# Substitutions in a minibinder against a RusA-like resolvase

The binder covers the edge and one face of a β-sheet on its target, a RusA-like resolvase. This surface comprises the target's N-terminal strand, a largely nonpolar patch beside it and a rim of charged side chains. All structures and outcomes here come from computed predictions, with no affinity measured.

Target sequence: MIVMQKFVVPGEPVSKARHRVGRRNGRIVTYSDPKMVAAEKAVAAAYRKAAVPGPPLDVPVMLLARFYCETRRRKDLDNLLKLVSDALNGVAYVDDAQVEKIAAEVHRGDPNPRSEVWVIPLADPEPNAEEAAAA

Starting minibinder, 94 residues: MEEKIKEIEELLKKGFKTPIEYALVFGMIISILRDDPLKSNVQVIVKGDKIKAITNKGDIQEYDIKKKKLKIKSKDKEYAKNVKKAVKLMQEYQ

This is the structural model for those sequences.
Amino acid sequence: MIVMQKFVVPGEPVSKARHRVGRRNGRIVTYSDPKMVAAEKAVAAAYRKAAVPGPPLDVPVMLLARFYCETRRRKDLDNLLKLVSDALNGVAYVDDAQVEKIAAEVHRGDPNPRSEVWVIPLADPEPNAEEAAAA
Amino acid sequence: MEEKIKEIEELLKKGFKTPIEYALVFGMIISILRDDPLKSNVQVIVKGDKIKAITNKGDIQEYDIKKKKLKIKSKDKEYAKNVKKAVKLMQEYQ
């Protein structure tokens, strides 16, 4: 039995930026952008609210995303997708290496900014009922 | 509705053969027809040739790929009418 989940993350889609680099006590450190961190948490929360409770998928998956930006400024689609994919790592699937198929679109100037995301198993995650019961 | 039908037609032109592909197409149709920007969650269950889509508004629609039969349970009669219309269109591409 395969279960596909579509969910919606409200708000302007956020790009996964490179970590910022700074100095702290004479050492070079990396910082995460608080906006990026908050956006990843919002993606994970939206998925958990919509999805059937259970362990992350451990089979190949397809990730399909449609990003609706209110701004007409160009945001790179791959960076928008990176944020979503990373946010779902350890949440929807065990490891983002499981994402074997991707489809994504970006739409600009939309009055309802949001990300529409589908998580699609490409194989049955419950090949043995005894193993599923143990989980 | 005319804009949603055009979107559905573009989706259908991409083709679909396997039960997983049918389920995605069916689920995307349901999502388009229940286009509530902030509340449109859809879950699609695939078992053999039978597909069940469930919305966060409590709509349940089932499609049997082999028998080409649709069953709908929804309190929203206009929505149900649109699902029937869209599935008839999907069957033309099947």
């Amino acid at each position: 039995m395969i279960v596909m989940q579509k969910f919606v993350v409200p708000g302007e889609p956020v790009s996964k930026a490179r970590h910022r680099v700074g100095r702290r006590n004479g050492r070079i450190v990396t910082y995460s952008d608080p906006k990026m961190v908050a956006a990843e948490k919002a993606v994970a929360a939206a998925y958990r609210k919509a999805a059937v409770p259970g362990p992350p998928l451990d089979v190949p998956v397809m990730l399909l995303a449609r990003f609706y930006c209110e701004t007409r400024r160009r945001k790179d689609l791959d960076n928008l997708l990176k944020l979503v994919s990373d946010a779902l790592n350890g949440v929807a699937y065990v490891d983002d290496a499981q994402v074997e198929k991707i489809a994504a679109e970006v739409h600009r100037g939309d009055p309802n900014p949001r990300s529409e995301v589908w998580v699609i198993p490409l194989a049955d995650p419950e090949p043995n009922a005894e193993e599923a019961a143990a989980a | 509705m005319e804009e949603k039908i055009k979107e559905i037609e573009e989706l259908l032109k991409k083709g679909f053969k396997t039960p997983i592909e049918y389920a995605l197409v069916f689920g995307m149709i349901i999502s388009i027809l229940r286009d509530d920007p902030l509340k449109s969650n859809v879950q699609v269950i695939v078992k053999g040739d039978k597909i069940k889509a469930i919305t966060n508004k409590g709509d349940i629609q089932e499609y049997d790929i082999k028998k080409k039969k649709l069953k709908i349970k929804s309190k929203d009669k206009e929505y149900a009418k649109n699902v029937k219309k869209a599935v008839k269109l999907m069957q033309e591409y099947q």

The binder's first strand, V42 to V46, pairs with the target backbone from K6 to I2. Its second helix lies across target M4, L64, W118 and I120, and the connecting loop reaches target N112 and R114. Each mutant is built from the baseline, the best design so far, and compared with it.

## M28I and P37S

Binder M28, in the second helix, rests on target L64 and W118, while P37 in the loop lies against target N112 and R114. M28I/P37S versus the baseline: predicted about equivalent, so neither is kept.

I28 retains only target W118, and S37 has no steady partner. Elsewhere, binder D35 gains a salt bridge to target R114 and binder L38 meets target N112, which may offset the losses.

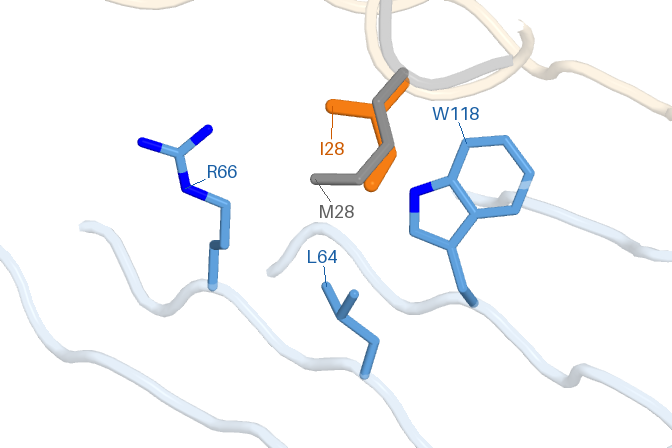
M28I beside target L64, R66 and W118, with the old side chain gray, the new one orange and target residues blue. Throughout, dashed lines are the polar contacts of just the one model drawn; a bond that most other predictions lack is treated as absent in the text.

## S40Q and N41F

In the binder loop, S40 hydrogen-bonds to target K6, and N41 touches target F7 and A50 while bonding to the backbone of target V8. Carrying S40Q and N41F, the binder is predicted to interact far more weakly than the baseline.

The mutant cannot be placed reliably on the target. Phenylalanine cannot supply asparagine's side-chain hydrogen bond, a plausible cost, but the two substitutions are not separated.

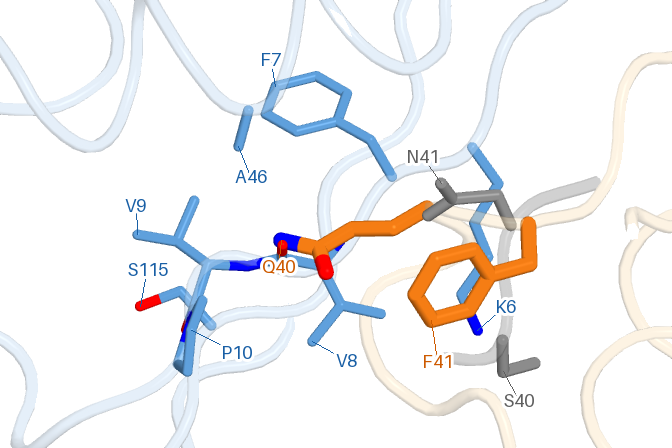
S40Q and N41F, laid onto the baseline pose, near target K6, F7, V8 and P10.

## S40E

Binder S40 holds target K6 through both backbone and side-chain hydrogen bonds. Against the target, the S40E mutant is modelled on par with the baseline, which stays unchanged.

E40 keeps only the backbone bond and forms no salt bridge with the lysine. The serine hydroxyl therefore seems dispensable.

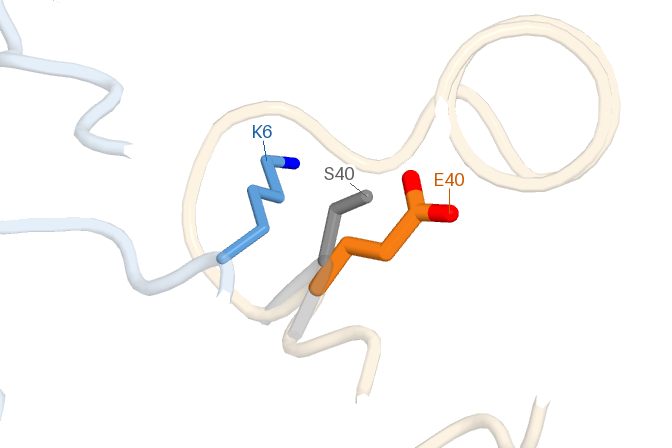
S40E next to target K6.

## P37Q and V42F

Binder P37 touches target N112 and R114. V42, opening the first strand, makes backbone bonds with target Q5 and K6 and leans on target K6 and W118. Given P37Q and V42F, the mutant is expected to fall short of the baseline in binding.

F42 preserves the valine's contacts, but Q37 disengages, and binder S31 and S40 each lose a contact with target K6. The ring may crowd that lysine, although the missing proline could also contribute.

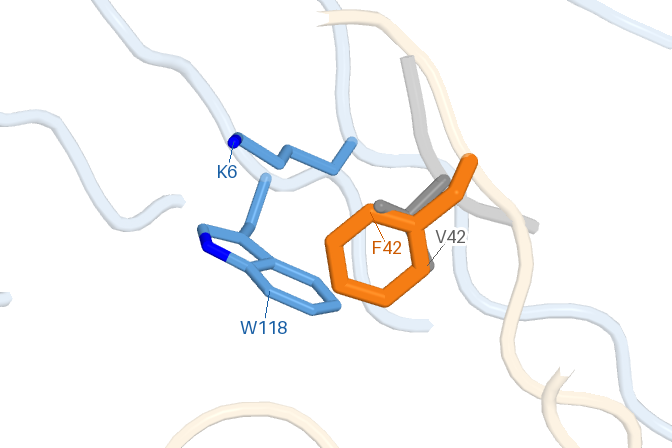
V42F with target K6 and W118.

## V44W

Midway along the binder strand, V44 pairs with the backbone of target M4 and touches target W118. V44W versus the baseline: predicted worse.

W44 keeps both contacts and adds packing against target M4. New polar contacts appear elsewhere, but binder A23 loses target M4 and binder S31 stops packing against target K6. The bulky indole probably nudges the helix aside.

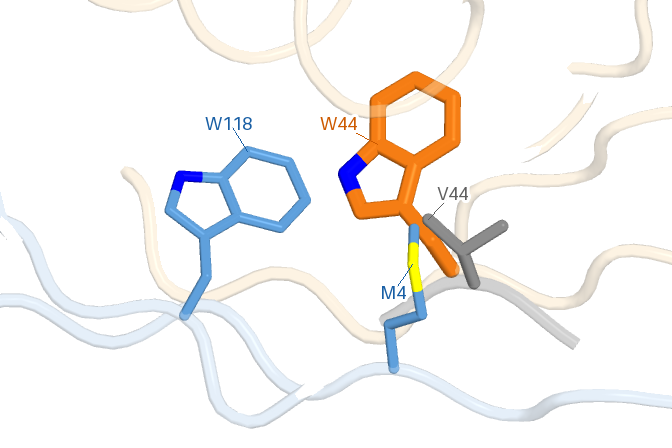
V44W with target M4 and W118.

## M28A

Binder M28 spans target L64 and W118 on the sheet face. With M28A, the computed interaction is far weaker than the baseline's.

A28 only grazes target W118, and binder L24 loses that tryptophan too. Since isoleucine is tolerated here alongside P37S, the likely requirement is enough nonpolar bulk to reach the sheet.

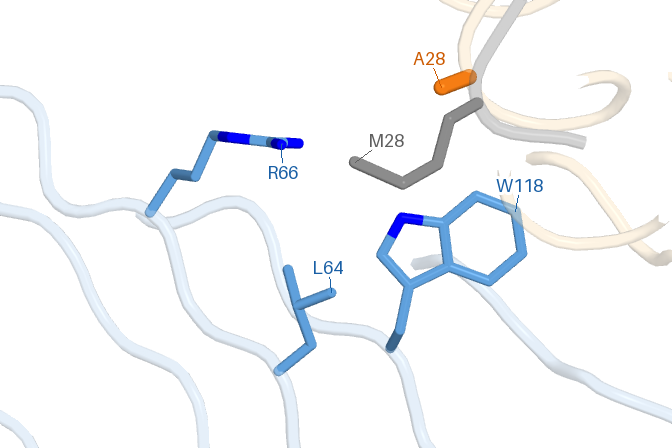
M28A opposite target L64, R66 and W118.

## L24E and Q43Y

Binder L24, in the second helix, covers target W118 and I120. On the strand, Q43 touches target V3 and hydrogen-bonds to target Q5. The L24E/Q43Y mutant is predicted to perform far worse than the baseline.

No dependable pose emerges. Burying a carboxylate on a nonpolar patch is a likely penalty, though the tyrosine's share is unknown.

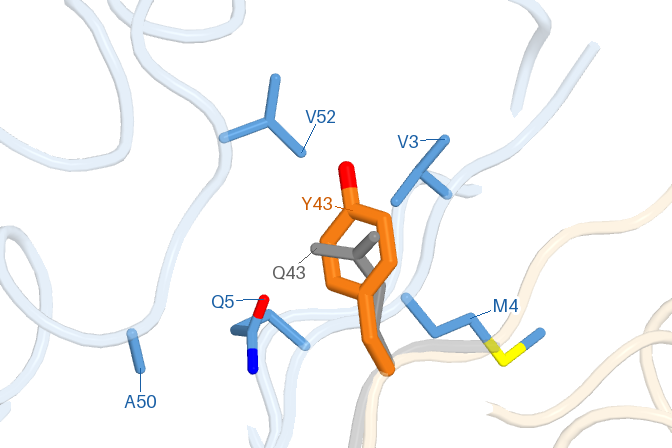
Q43Y, laid onto the baseline pose, near target V3, Q5, A50 and V52.

## P37Q and S40W

Both positions lie in the binder loop, P37 against target N112 and R114, and S40 bonded to target K6. Given P37Q and S40W, binding is expected to fall below the baseline's.

Q37 makes no lasting contact, and W40 merely brushes target K6 and V8. Binder L38 picks up target R114, while binder L24 loses target W118. Unlike the tolerated S40E, this mutant gives up the backbone bond at position 40, which may explain part of the decline.

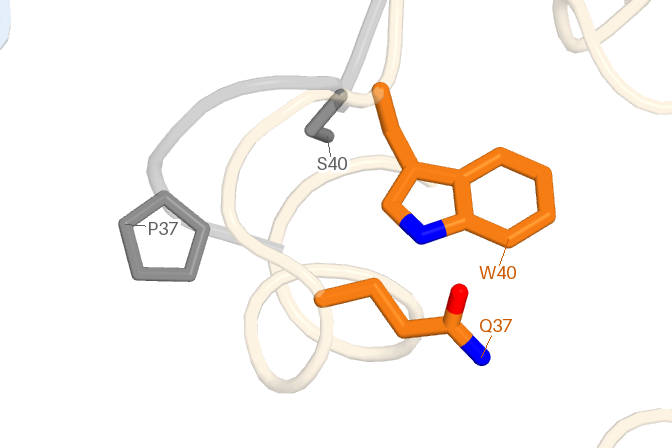
P37Q and S40W, with the old binder laid onto the new pose and no target residue near enough to draw.

## I20K and V46I

Binder I20, early in the second helix, sits on target I2 and M4, and V46 pairs with the backbone of target I2. I20K/V46I versus the baseline: computed to be worse.

K20 keeps target I2 and bonds to the backbone of target L122, but leaves target M4. I46 adds packing against target I2. Lost nonpolar cover over the methionine may outweigh these gains.

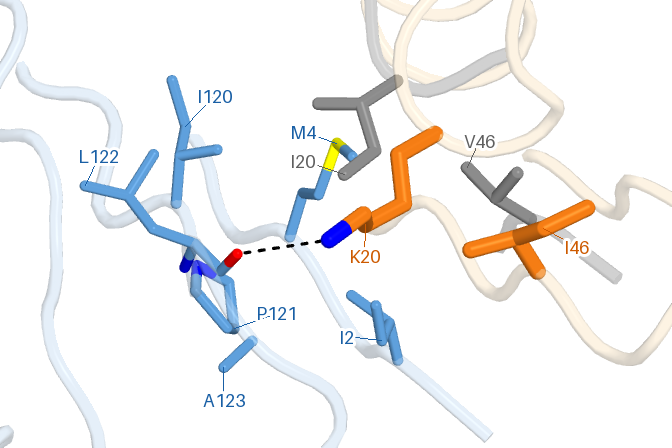
I20K and V46I among target I2, M4, I120 and L122.

## Q43R

Binder Q43 lies on target V3 and hydrogen-bonds to target Q5. Carrying Q43R, the binder forms a stronger predicted interaction than the baseline, and this mutant becomes the new baseline.

R43 keeps both contacts, reaches target V52 and bonds to the backbone of target A50. Arginine's length probably lets its aliphatic stem pack while its guanidinium finds a more distant carbonyl.

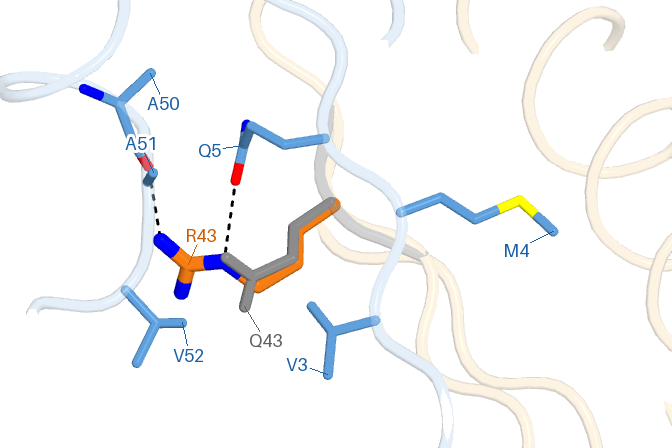
Q43R with target V3, Q5, A50 and V52.

## V46L and E62Y

Binder V46 pairs with target I2 through its backbone, and E62, on the third strand, has no steady target contact. Against the target, the V46L/E62Y mutant is predicted to do better than the baseline. Both substitutions are carried forward with Q43R.

L46 adds side-chain packing against target I2, while Y62 remains uninvolved. Leucine's longer reach is a plausible explanation, but an indirect effect of the tyrosine cannot be excluded.

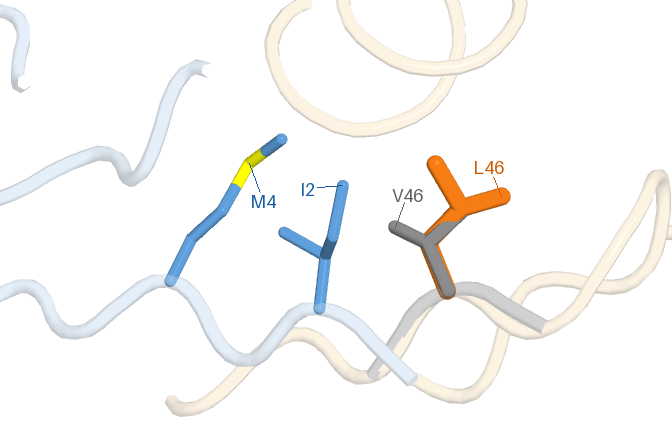
V46L beside target I2 and M4.

## Y22F and V25A

Binder Y22 and V25 belong to the second helix, and neither engages the target consistently. Given Y22F and V25A, the mutant is expected to roughly equal the baseline in binding, and it is not adopted.

F22 and A25 also stay clear of the target, which probably explains why trimming them matters little.

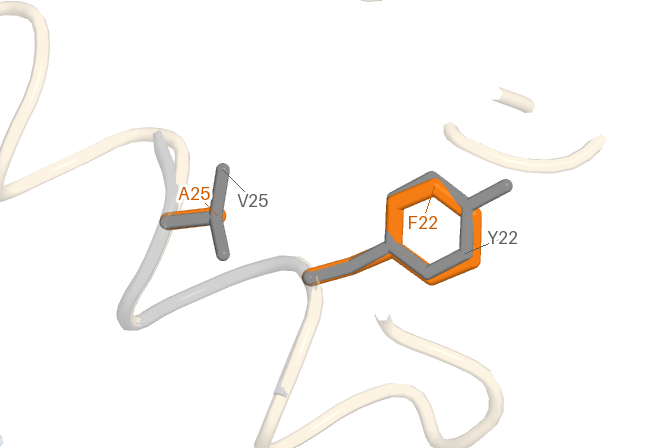
Y22F and V25A, with no target residue near enough to draw.

## V44W alongside R43, L46 and Y62

Binder V44 still pairs with target M4 and touches target W118. V44W versus the current baseline: predicted far worse.

This time the model finds no trustworthy placement. Tryptophan loses in both backgrounds, suggesting limited room at the middle of the strand.

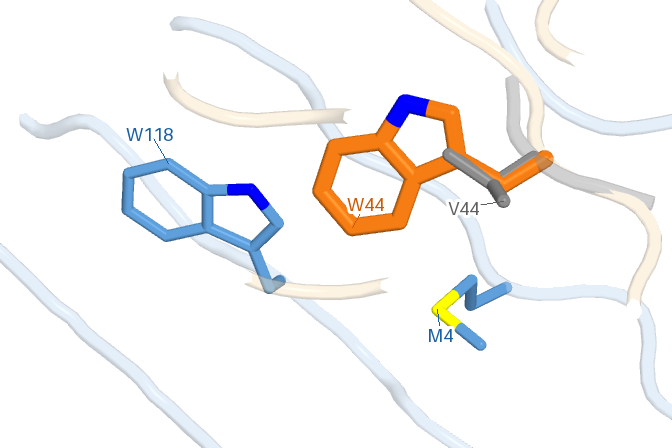
V44W near target M4 and W118.

## E7S and I45L

Binder E7, in the first helix, forms a salt bridge with target R66, and I45 on the strand touches target M1 and V3. With E7S and I45L, the modelled interaction is far weaker than the baseline's.

The salt bridge disappears and L45 moves to target I2. Binder V44 gains a backbone bond with target V3, while binder I20 and A23 lose target M4. This looks like a slip in strand register, which cannot be assigned to either substitution alone.

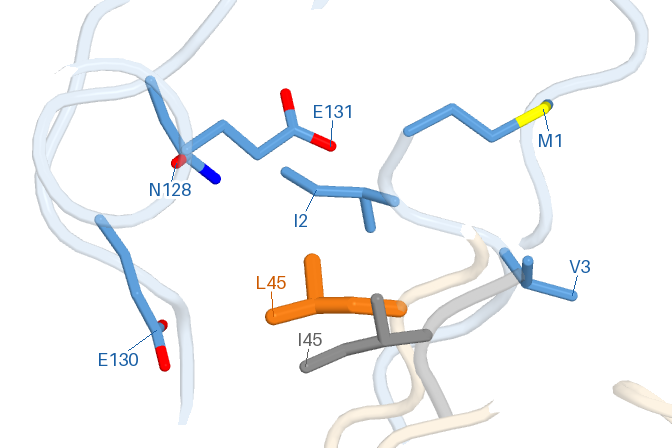
I45L with target M1, I2 and V3.

## M28R and L46Y

Binder M28 covers target L64 and W118, and L46 both pairs with and packs against target I2. The M28R/L46Y mutant is computed to perform far worse than the baseline.

Its pose is too uncertain to read contacts from. A charge on the nonpolar patch, an oversized ring at the strand's end, or both could be responsible.

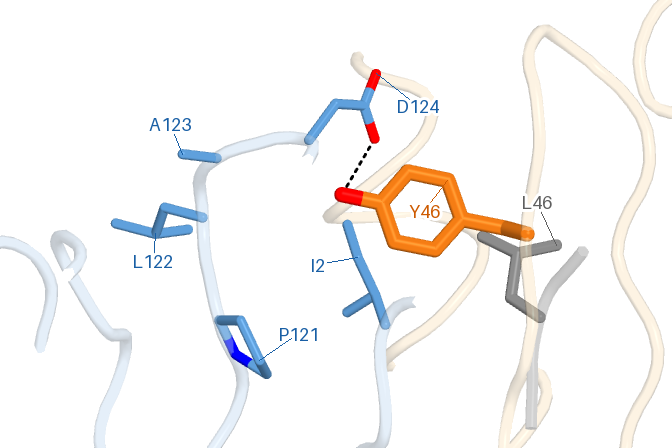
L46Y near target I2, P121 and L122.

## I20V and L38V

Binder I20 now touches target I2, M4 and L122, while L38 in the loop skims target P10. Given I20V and L38V, the mutant is expected to bind less well than the baseline.

V20 reaches only target M4, V38 has no stable contact, and binder L46 stops packing against target I2. The shorter side chain at 20 may loosen this nonpolar cluster, though L38V could share the cost.

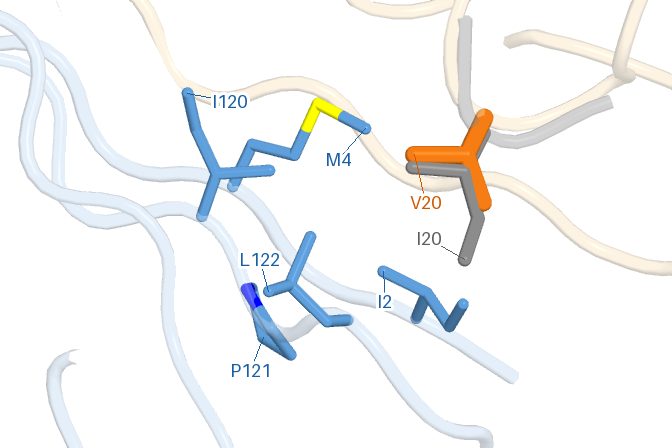
I20V with target I2, M4 and L122.

## I45L and L46Q

At the end of the binder strand, I45 lies on target M1 and V3, and L46 on target I2. I45L/L46Q versus the baseline: predicted far worse.

L45 keeps the same partners, but Q46 retains only its backbone bond. Binder I20 loses target M4, and binder V42 loses its bond to target Q5 and its packing against target K6. A polar amide may suit this corner poorly, and losing β-branching at 45 may weaken the strand.

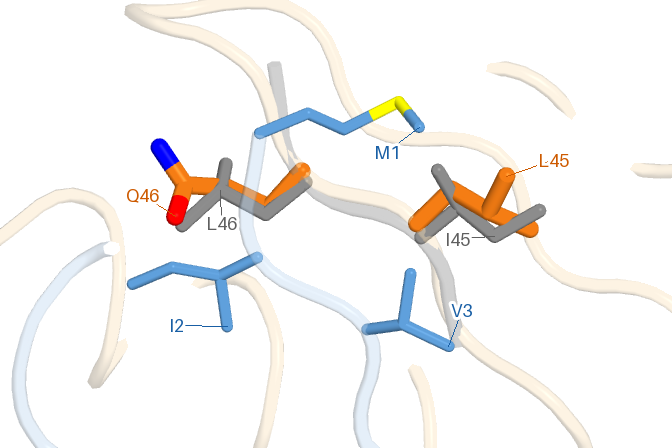
I45L and L46Q along target M1, I2 and V3.

## R34P and N56P

Binder R34 and N56 sit in loops, without persistent target contacts. Carrying R34P and N56P, the binder is predicted to interact more strongly than the baseline, and both prolines are kept.

Neither proline engages the target. Binder L38 gains target R114, but binder K14 approaches the like-charged target R66, binder S31 loses its bond to target K6, and binder V42 loses its packing. These contacts do not explain the gain, though stiffer loops might.

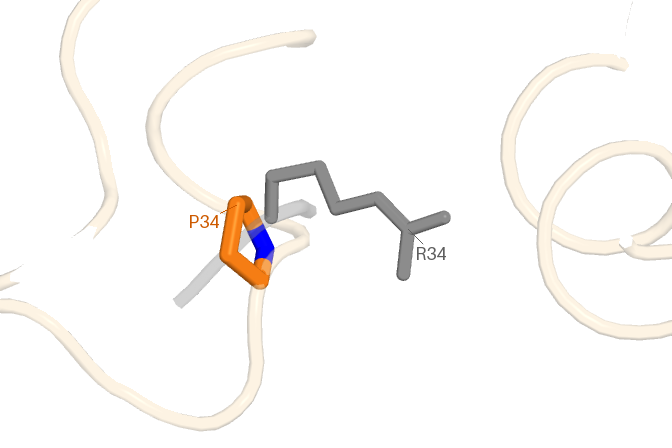
R34P, with no target residue near enough to draw.

## L46P

Binder L46 meets target I2 with both backbone and side chain. Against the target, the L46P mutant is predicted to fare far worse than the baseline.

The pose shifts: P46 lies on target V3, the backbone bond to target I2 is gone, and binder I20 loses target I2 and M4. Proline has no amide hydrogen and restricts the backbone, so it probably breaks the strand pairing.

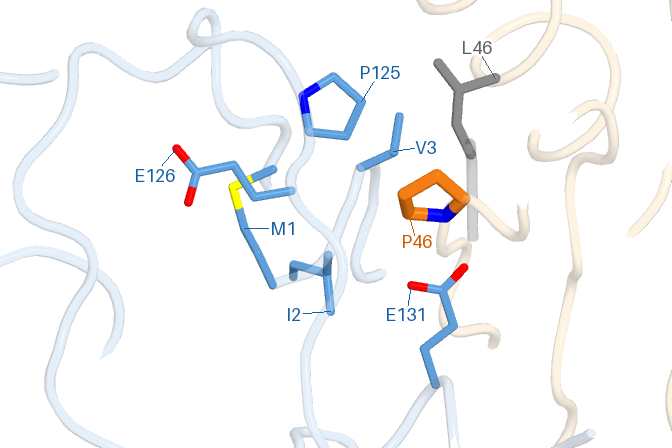
L46P with target M1, I2 and V3.

## The design with R34P, Q43R, V46L, N56P and E62Y

The best design overall carries these five substitutions. Its predicted binding is far better than the starting design's, and its interface is modelled with confidence.

Final sequence: MEEKIKEIEELLKKGFKTPIEYALVFGMIISILPDDPLKSNVRVILKGDKIKAITPKGDIQYYDIKKKKLKIKSKDKEYAKNVKKAVKLMQEYQ

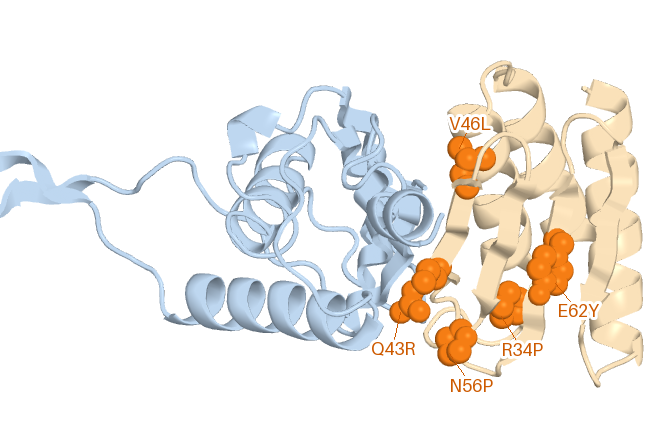
The whole final complex, with the target pale blue, the binder pale orange and side chains that differ from the start as orange spheres.

## What this target wants from a binder

The predictions favor a binder strand paired in register with the target's N-terminal strand, through backbone bonds from binder 42, 44 and 46 to target K6, M4 and I2. They prefer compact valines at 42 and 44, isoleucine at 45 and leucine at 46. Arginine at 43, reaching target A50 and V52, is the only gain traced to a single substitution.

On the sheet face, they favor substantial nonpolar side chains: binder I20 over target I2, M4 and L122, binder L24 over target W118 and I120, and binder M28 over target L64 and W118. The better designs also keep the backbone bond from binder 40 to target K6, the bond from binder N41 to target V8, and the salt bridge from binder E7 to target R66. Prolines at 34 and 56 are favored as a pair, as are L46 and Y62.

The clearest things to avoid in the binder are alanine at 28, tryptophan at 44 and proline at 46. With less certainty, since they appear only in double mutants, the predictions also disfavor charges at 20, 24 or 28, valine at 20, aromatic rings at 40 to 43 or at 46, leucine at 45 and glutamine at 46.